Client: Here are the two sequences.

Target, a STAS domain-containing protein from Hymenobacter: MATTATFTVHASSQQTNAGLSLRGSCHSTSAARQLEQAVSELLAAGRPFIWVDCRYLLFLSWHGQRAVFNAHQQARQAGCTLYWCGFTPSVRGQLADTGLHLLLNLLPAGSYQGPTALLKEPLPAALHTRTFKQ

Starting antibody Fv: VH: EVKLVESGEGLVKPGGSLKLSCAASGFTRGFLLMSWVRQTPEKRLDWVAYIEYRSSYTYYADTVKGRFTISRDNARNTLYLQMSSLKSEDTAMYYCTRLGFYGGGGDFEVWGTGTTVTVSS VL: DIVMTQSQKFMSTSVGDRVSVTCKASQNVRKYVAWYQQKSGQSPKVVIYSASNRHSGVPDRFTGSGSGTDFTLTISNVQSEDLAEYFCHQDDSDPFTFGGGTKLEIK

Computed backbone of the complex, before any changes:
Amino acid sequence: MATTATFTVHASSQQTNAGLSLRGSCHSTSAARQLEQAVSELLAAGRPFIWVDCRYLLFLSWHGQRAVFNAHQQARQAGCTLYWCGFTPSVRGQLADTGLHLLLNLLPAGSYQGPTALLKEPLPAALHTRTFKQ
Amino acid sequence: EVKLVESGEGLVKPGGSLKLSCAASGFTRGFLLMSWVRQTPEKRLDWVAYIEYRSSYTYYADTVKGRFTISRDNARNTLYLQMSSLKSEDTAMYYCTRLGFYGGGGDFEVWGTGTTVTVSS
Amino acid sequence: DIVMTQSQKFMSTSVGDRVSVTCKASQNVRKYVAWYQQKSGQSPKVVIYSASNRHSGVPDRFTGSGSGTDFTLTISNVQSEDLAEYFCHQDDSDPFTFGGGTKLEIK
Repeated sequence: MATTATFTVHASSQQTNAGLSLRGSCHSTSAARQLEQAVSELLAAGRPFIWVDCRYLLFLSWHGQRAVFNAHQQARQAGCTLYWCGFTPSVRGQLADTGLHLLLNLLPAGSYQGPTALLKEPLPAALHTRTFKQ
Repeated sequence: EVKLVESGEGLVKPGGSLKLSCAASGFTRGFLLMSWVRQTPEKRLDWVAYIEYRSSYTYYADTVKGRFTISRDNARNTLYLQMSSLKSEDTAMYYCTRLGFYGGGGDFEVWGTGTTVTVSS
Repeated sequence: DIVMTQSQKFMSTSVGDRVSVTCKASQNVRKYVAWYQQKSGQSPKVVIYSASNRHSGVPDRFTGSGSGTDFTLTISNVQSEDLAEYFCHQDDSDPFTFGGGTKLEIK
């Protein structure tokens, strides 16, 4: 079996503009919980939108796809729109195979309007002081 | 509707090998997490292994890791469990299952009819 | 591993009664608990998923409740066809784990 890439979730928020960047491979239940928790924390502030940068997300296991579905449902219940920006062709194929692409608000990478610091690779050390570990 | 039918039952000595098959009908691509679950003679249910549709990720219970290999052939809608180094505690009815996450959550939504593996000296 | 404990191995009841089967998780599993019914000689069948949702075709007399660590399957107005063994199961964390089962006997 191939070595799984480390999954990390990076958050940044300003007044009403908040975002997440998803990076690596979401393989484990621990990784899936990190994704759900990160969305839940941003939703607690009562935001109208959350921008999710997906350009560096390589893979979603079944747990990861369940976490994406649950995040979508939590956001709907909170009156928040999640914009999922820039899924790779491979991950977009996974979403199409499961039908999640029909439920999510999918946008190209260039449509991302969240905090731009989250788009960097690597993330700026001063801006990014927290990561979720598996 | 998805139906699952297992085959490959057998009586095997400790240390032996056996390969189980599961034929799926109504099988769809991409979102099907397929799994093996076994039920011991004491009626305990033990999860064994799962595999994602594209076979890019597999996971095994610690008790079978290194001895069992889960695989699938999507062209034939078939799930496999290759078992080796069999032990008496592997004696069970083996079910092939499908997990779902729409409407039904991540639960074992579909169970096969089961096939028996007996390991005895 | 998360241990799912069903403290009652056997429960005896009568048609028309109300019975509750309990399940306790060793850690918080949020809502990711399912209940399975297994009649003699048959494969398990899911009756409740995500703690409280009835699977398609399951009678209204089956209800699930709980979250976190304590879960209950309640069967009201028990019918003779409810004679079965009932298992809880969590899929919050790998590995997926099942309770030891509770066999419901109908007098």

Where do they meet?

Consultant: Mostly on the target's helices. The heavy chain covers Trp62, Phe69, Asp97, Thr98 and nearby loop residues such as Phe59 and Leu100. The light chain faces a polar patch of Arg33, Glu36, His63, Arg66 and Asn70. All structures and binding outcomes here are computed rather than measured. Numbering runs sequentially along each chain, not by an antibody scheme.

Client: What does heavy-chain Ser55Met do?

Consultant: It is predicted to be beneficial and becomes the running best. Neither side chain at this CDR-H2 position holds a steady contact with the target, so the contacts leave the gain unexplained.

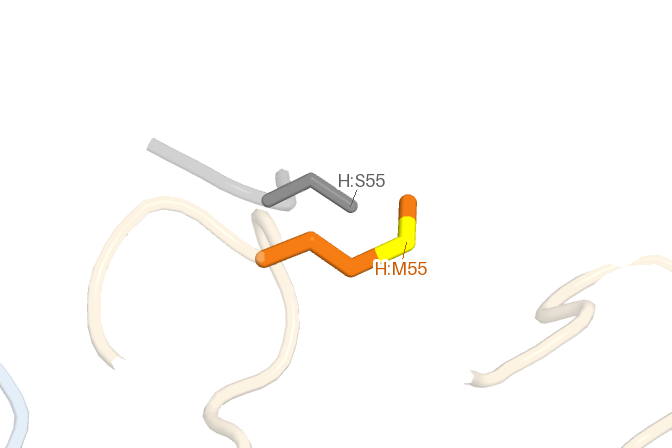
Heavy-chain Ser55Met, with no target residue near enough to draw; in close-ups the old side chain is gray, the new one orange and target residues blue. Here and below, any dashes link polar atoms that lie close in one sampled model; the description keeps to bonds found in a majority of the models.

Client: And heavy-chain Phe101Leu, in CDR-H3?

Consultant: The prediction is neutral, so Phe101 stays. Leucine still lies against the target's Gln65 and Arg66 but trades Phe69 and Thr98 for Leu100. Light-chain Asp94 also loses its hydrogen bond to the target's His63. A smaller hydrophobic side chain seems to serve as well as the ring.

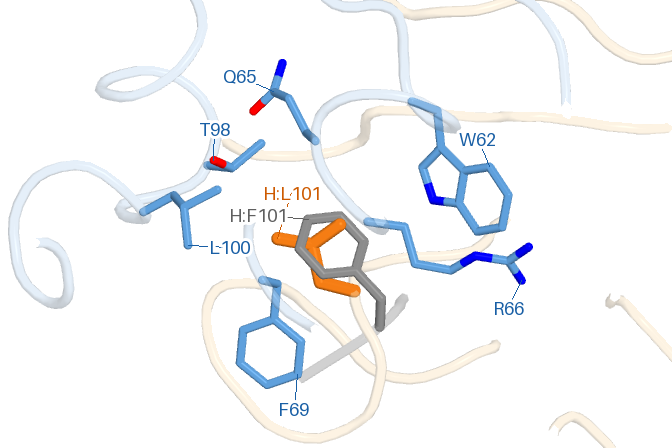
Heavy-chain Phe101Leu with target Trp62, Gln65, Arg66, Phe69, Thr98 and Leu100.

Client: What about heavy-chain Ser56Trp?

Consultant: This mutant is about as likely to bind as the running best, by the model, and is set aside. Serine grazes the target's Thr3 and Phe59, whereas tryptophan rests against Phe59. There is room for the ring, but no evident reward.

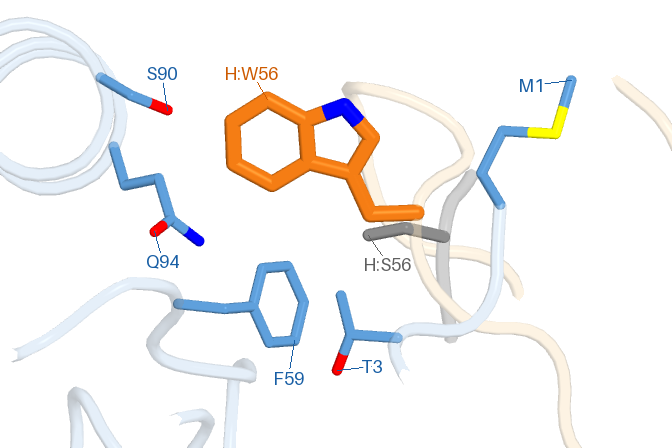
Heavy-chain Ser56Trp with target Met1, Thr3, Phe59, Ser90 and Gln94.

Client: How does heavy-chain Gly103Pro + light-chain Asp94Asn fare?

Consultant: The pair is computed to be unfavorable and is dropped. In CDR-H3, proline meets the target's Phe69 and Leu103, where glycine only skims Phe69. In CDR-L3, asparagine loses aspartate's hydrogen bond and packing with the target's His63. That loss could matter, though the same bond disappears in the neutral Phe101Leu mutant. Proline may also constrain its loop, and the two effects cannot be separated.

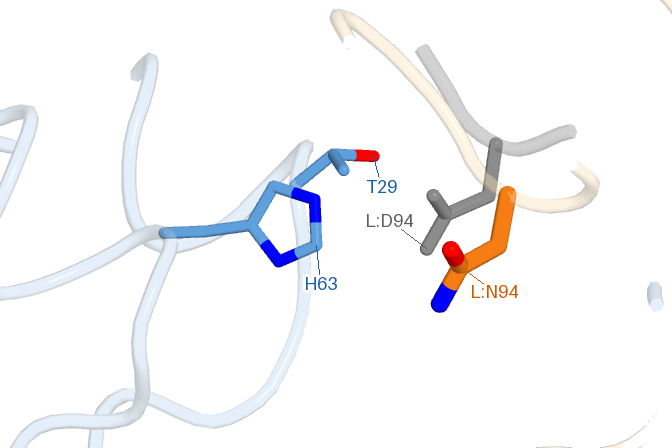
Light-chain Asp94Asn with target Thr29 and His63.

Client: What happens with light-chain Asp91Ser?

Consultant: It is predicted to be neutral and is not kept. This CDR-L3 aspartate forms a salt bridge and a backbone hydrogen bond with the target's Arg66. Serine retains the backbone bond and replaces the bridge with a hydrogen bond, suggesting that the charge is dispensable.

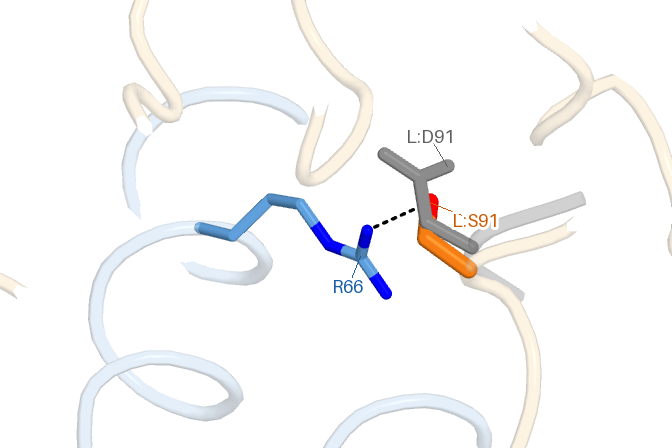
Light-chain Asp91Ser with target Arg66.

Client: And heavy-chain Phe31Asn, in CDR-H1?

Consultant: The model finds it neutral, and the running best stands. Phenylalanine hardly reaches the target's Asp97, while asparagine settles against Thr98. Light-chain Asp92 and Ser93 gain hydrogen bonds to the target's Arg33, without a net benefit. The ring appears to contribute little.

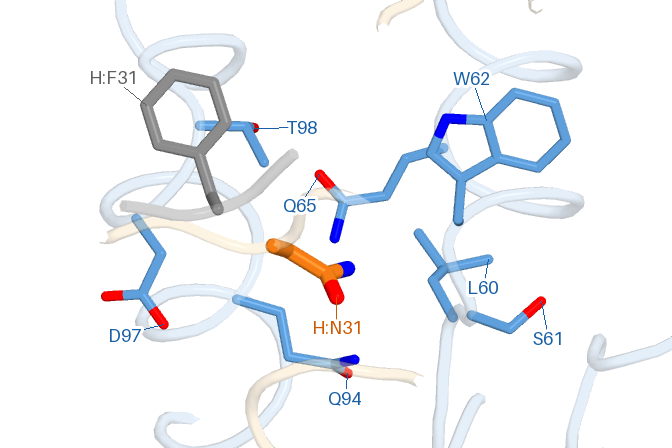
Heavy-chain Phe31Asn with target Leu60, Ser61, Trp62, Gln65, Gln94, Asp97 and Thr98.

Client: What of heavy-chain Arg54Ile + light-chain Ser93Thr?

Consultant: Together they are computed to be neutral, so neither carries forward. In CDR-H2, isoleucine gives up arginine's salt bridge to the target's Asp97, its hydrogen bond to the Gly93 backbone and its close fit against Gly93 and Gln94. In CDR-L3, threonine exchanges serine's contact with the target's Thr29 for a hydrogen bond to Arg33. This and new heavy-chain hydrogen bonds to the target's Trp62 and Ala96 may offset the losses.

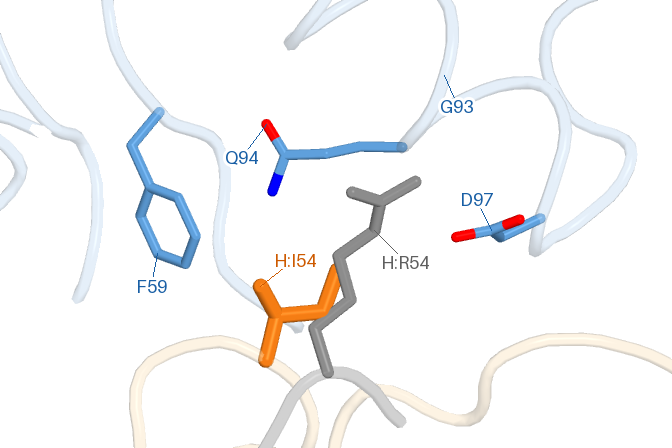
Heavy-chain Arg54Ile with target Phe59, Gly93, Gln94 and Asp97.

Client: How about heavy-chain Tyr102Lys?

Consultant: Neutral is the prediction, and Tyr102 remains. Tyrosine hydrogen-bonds to the backbone of the target's Thr98 and Leu100, while lysine only brushes Thr98. The binder shifts, however, and heavy-chain Gly103 makes a backbone-to-backbone hydrogen bond with Thr98, which may compensate.

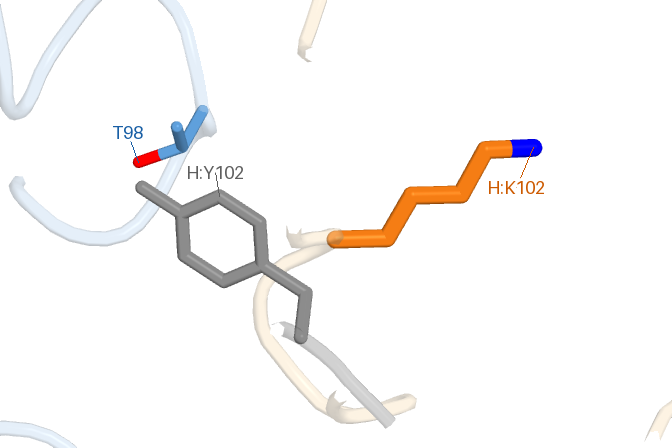
Heavy-chain Tyr102Lys with target Thr98, the old binder laid onto the new pose.

Client: What does heavy-chain Tyr53Arg + Gly103Phe give?

Consultant: This mutant is more likely to bind, by the model, and both mutations join Met55 in the running best. Phe103 spreads over the target's Phe69, Gly99, Leu100 and Leu103, a hydrophobic patch that glycine scarcely reaches, and heavy-chain Phe101 lets go of Phe69. Arg53 in CDR-H2 makes only a glancing contact with the target's Asp97, less than tyrosine does, though its charge is complementary. Covering the patch is a plausible explanation, but neither mutation is tested alone.

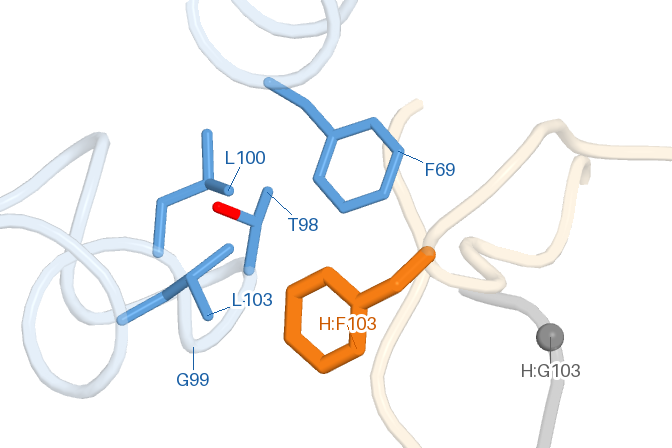
Heavy-chain Gly103Phe with target Phe69, Thr98, Gly99, Leu100 and Leu103, the old binder laid onto the new pose.

Client: And heavy-chain Leu32Phe + Leu33Glu?

Consultant: They are predicted to be neutral and are left out. Both CDR-H1 leucines lie against the target's Trp62, and Leu32 also meets Thr98. Phenylalanine holds no steady contact, and glutamate only skims Trp62. New hydrogen bonds from light-chain Asp91 to the target's His63 and from Asp94 to its Thr29 may balance the lost packing.

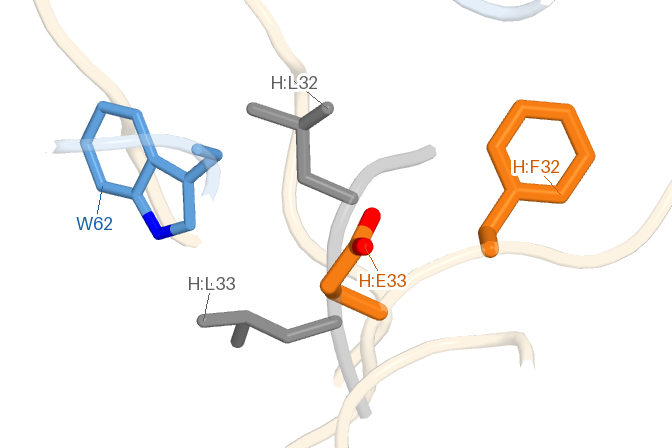
Heavy-chain Leu32Phe + Leu33Glu with target Trp62, the old binder laid onto the new pose.

Client: What about heavy-chain Arg54Asn + light-chain Tyr32Arg?

Consultant: This combination is predicted to be deleterious, so the running best holds. Asn54 loses arginine's contacts with the target's Gly93, Gln94 and Asp97. In CDR-L1, tyrosine lies against the target's Arg66 and hydrogen-bonds to Asn70; arginine does neither and brings a like charge near Arg66. The pose also moves. Since the earlier mutant lacking Arg54 is neutral, I suspect the repulsion, but nothing isolates it.

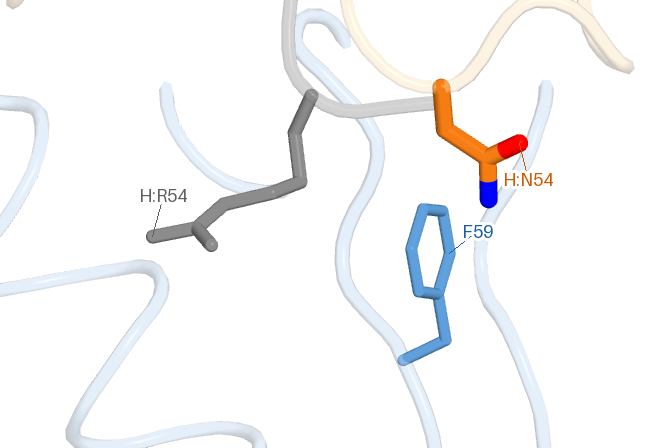
Heavy-chain Arg54Asn with target Phe59, the old binder laid onto the new pose.

Client: How does light-chain Asp92Tyr do?

Consultant: It is computed to be strongly unfavorable and is discarded. This CDR-L3 aspartate makes a salt bridge with the target's Arg33 and a backbone hydrogen bond with Arg66. Tyrosine loses both, instead lying against Arg33 and bonding to it through the backbone. Light-chain Arg30 also loses its salt bridge to the target's Glu36, and heavy-chain Glu52 its hydrogen bond to the Trp62 backbone. The acid probably secures a wider network in this arginine-rich area.

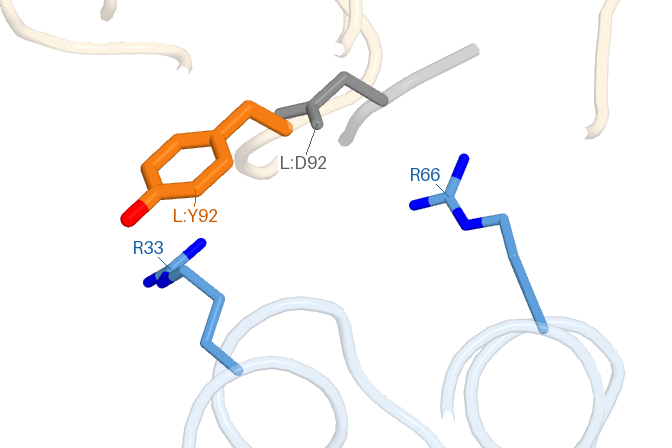
Light-chain Asp92Tyr with target Arg33 and Arg66.

Client: And heavy-chain Leu33Arg + light-chain Ser93Ile?

Consultant: By the model, binding is about as likely as before, and neither is adopted. Arginine lies against the target's Trp62 as leucine does, perhaps using its hydrocarbon stem. Position 93 touches the target only lightly with either side chain. The binder repositions, with heavy-chain Phe103 gaining the target's Trp62, Gln65 and Arg66 while heavy-chain Leu32 and Leu99 lose Trp62, apparently an even trade.

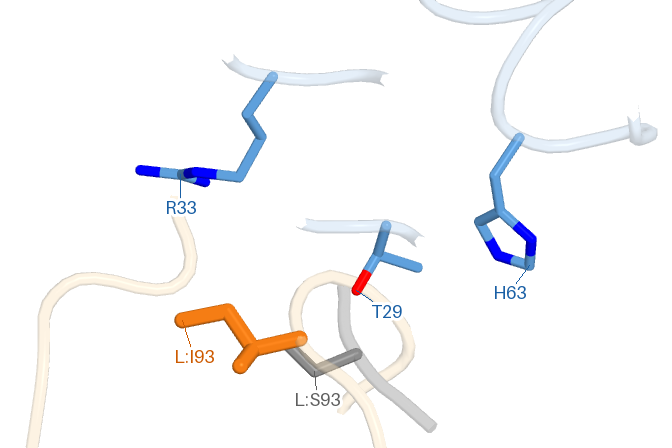
Light-chain Ser93Ile with target Thr29, Arg33 and His63.

Client: What does light-chain Asp91Tyr do?

Consultant: It is computed to be favorable and becomes the running best. Tyrosine keeps the backbone hydrogen bond to the target's Arg66 but gives up the salt bridge and the contact with Trp62. Meanwhile, heavy-chain Tyr50 gains packing and a hydrogen bond with the target's Trp62, and heavy-chain Phe103 reaches its Thr98. Serine also removes the charge yet is neutral in an earlier background, so the benefit may come from the ring rearranging its neighbors.

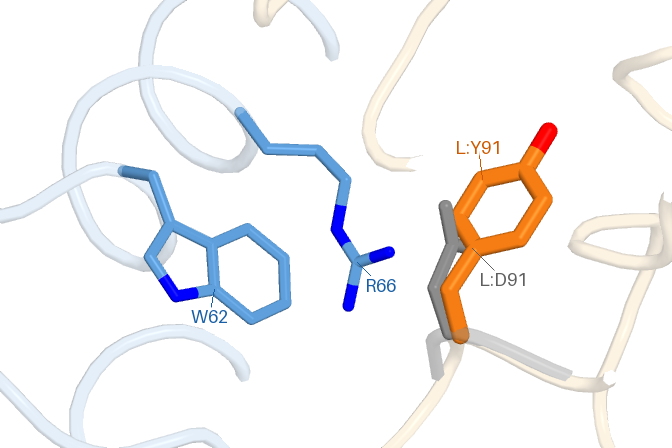
Light-chain Asp91Tyr with target Trp62 and Arg66.

Client: Which design is best overall?

Consultant: That one, with heavy-chain Tyr53Arg + Ser55Met + Gly103Phe and light-chain Asp91Tyr. By the model it is far more likely to bind than the start, and its interface is confidently predicted.

Final sequence: VH: EVKLVESGEGLVKPGGSLKLSCAASGFTRGFLLMSWVRQTPEKRLDWVAYIERRMSYTYYADTVKGRFTISRDNARNTLYLQMSSLKSEDTAMYYCTRLGFYFGGGDFEVWGTGTTVTVSS VL: DIVMTQSQKFMSTSVGDRVSVTCKASQNVRKYVAWYQQKSGQSPKVVIYSASNRHSGVPDRFTGSGSGTDFTLTISNVQSEDLAEYFCHQYDSDPFTFGGGTKLEIK

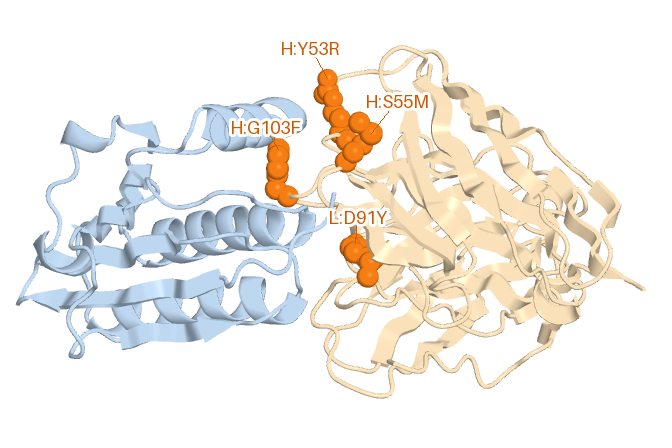
The whole final complex, with the target pale blue, the binder pale orange and side chains that differ from the start as orange spheres.

Client: So what does this target want from a binder?

Consultant: The predictions most clearly favor an acid at light-chain 92, facing the target's Arg33. Alongside it, light-chain Arg30 pairs with Glu36, Tyr32 meets Arg66 and Asn70, and Asp94 bonds to His63. Light-chain 91 reaches Arg66 through its backbone, and tyrosine is preferred there to aspartate.

The best model surrounds the target's Trp62 with heavy-chain Leu33, Tyr50 and Glu52 and light-chain Phe96. Heavy-chain Phe103 covers the hydrophobic patch around Phe69 and Leu100, while Arg53 and Arg54 both form salt bridges with Asp97, although none of these is shown to help on its own. Methionine is favored at heavy-chain 55 for unclear reasons, and heavy-chain 31, 56, 101 and 102 tolerate the substitutions tried.

Above all, the predictions argue against tyrosine at light-chain 92. More tentatively, because these come in pairs, they disfavor heavy-chain Pro103 with light-chain Asn94, and heavy-chain Asn54 with light-chain Arg32, which puts a positive charge beside the target's Arg66.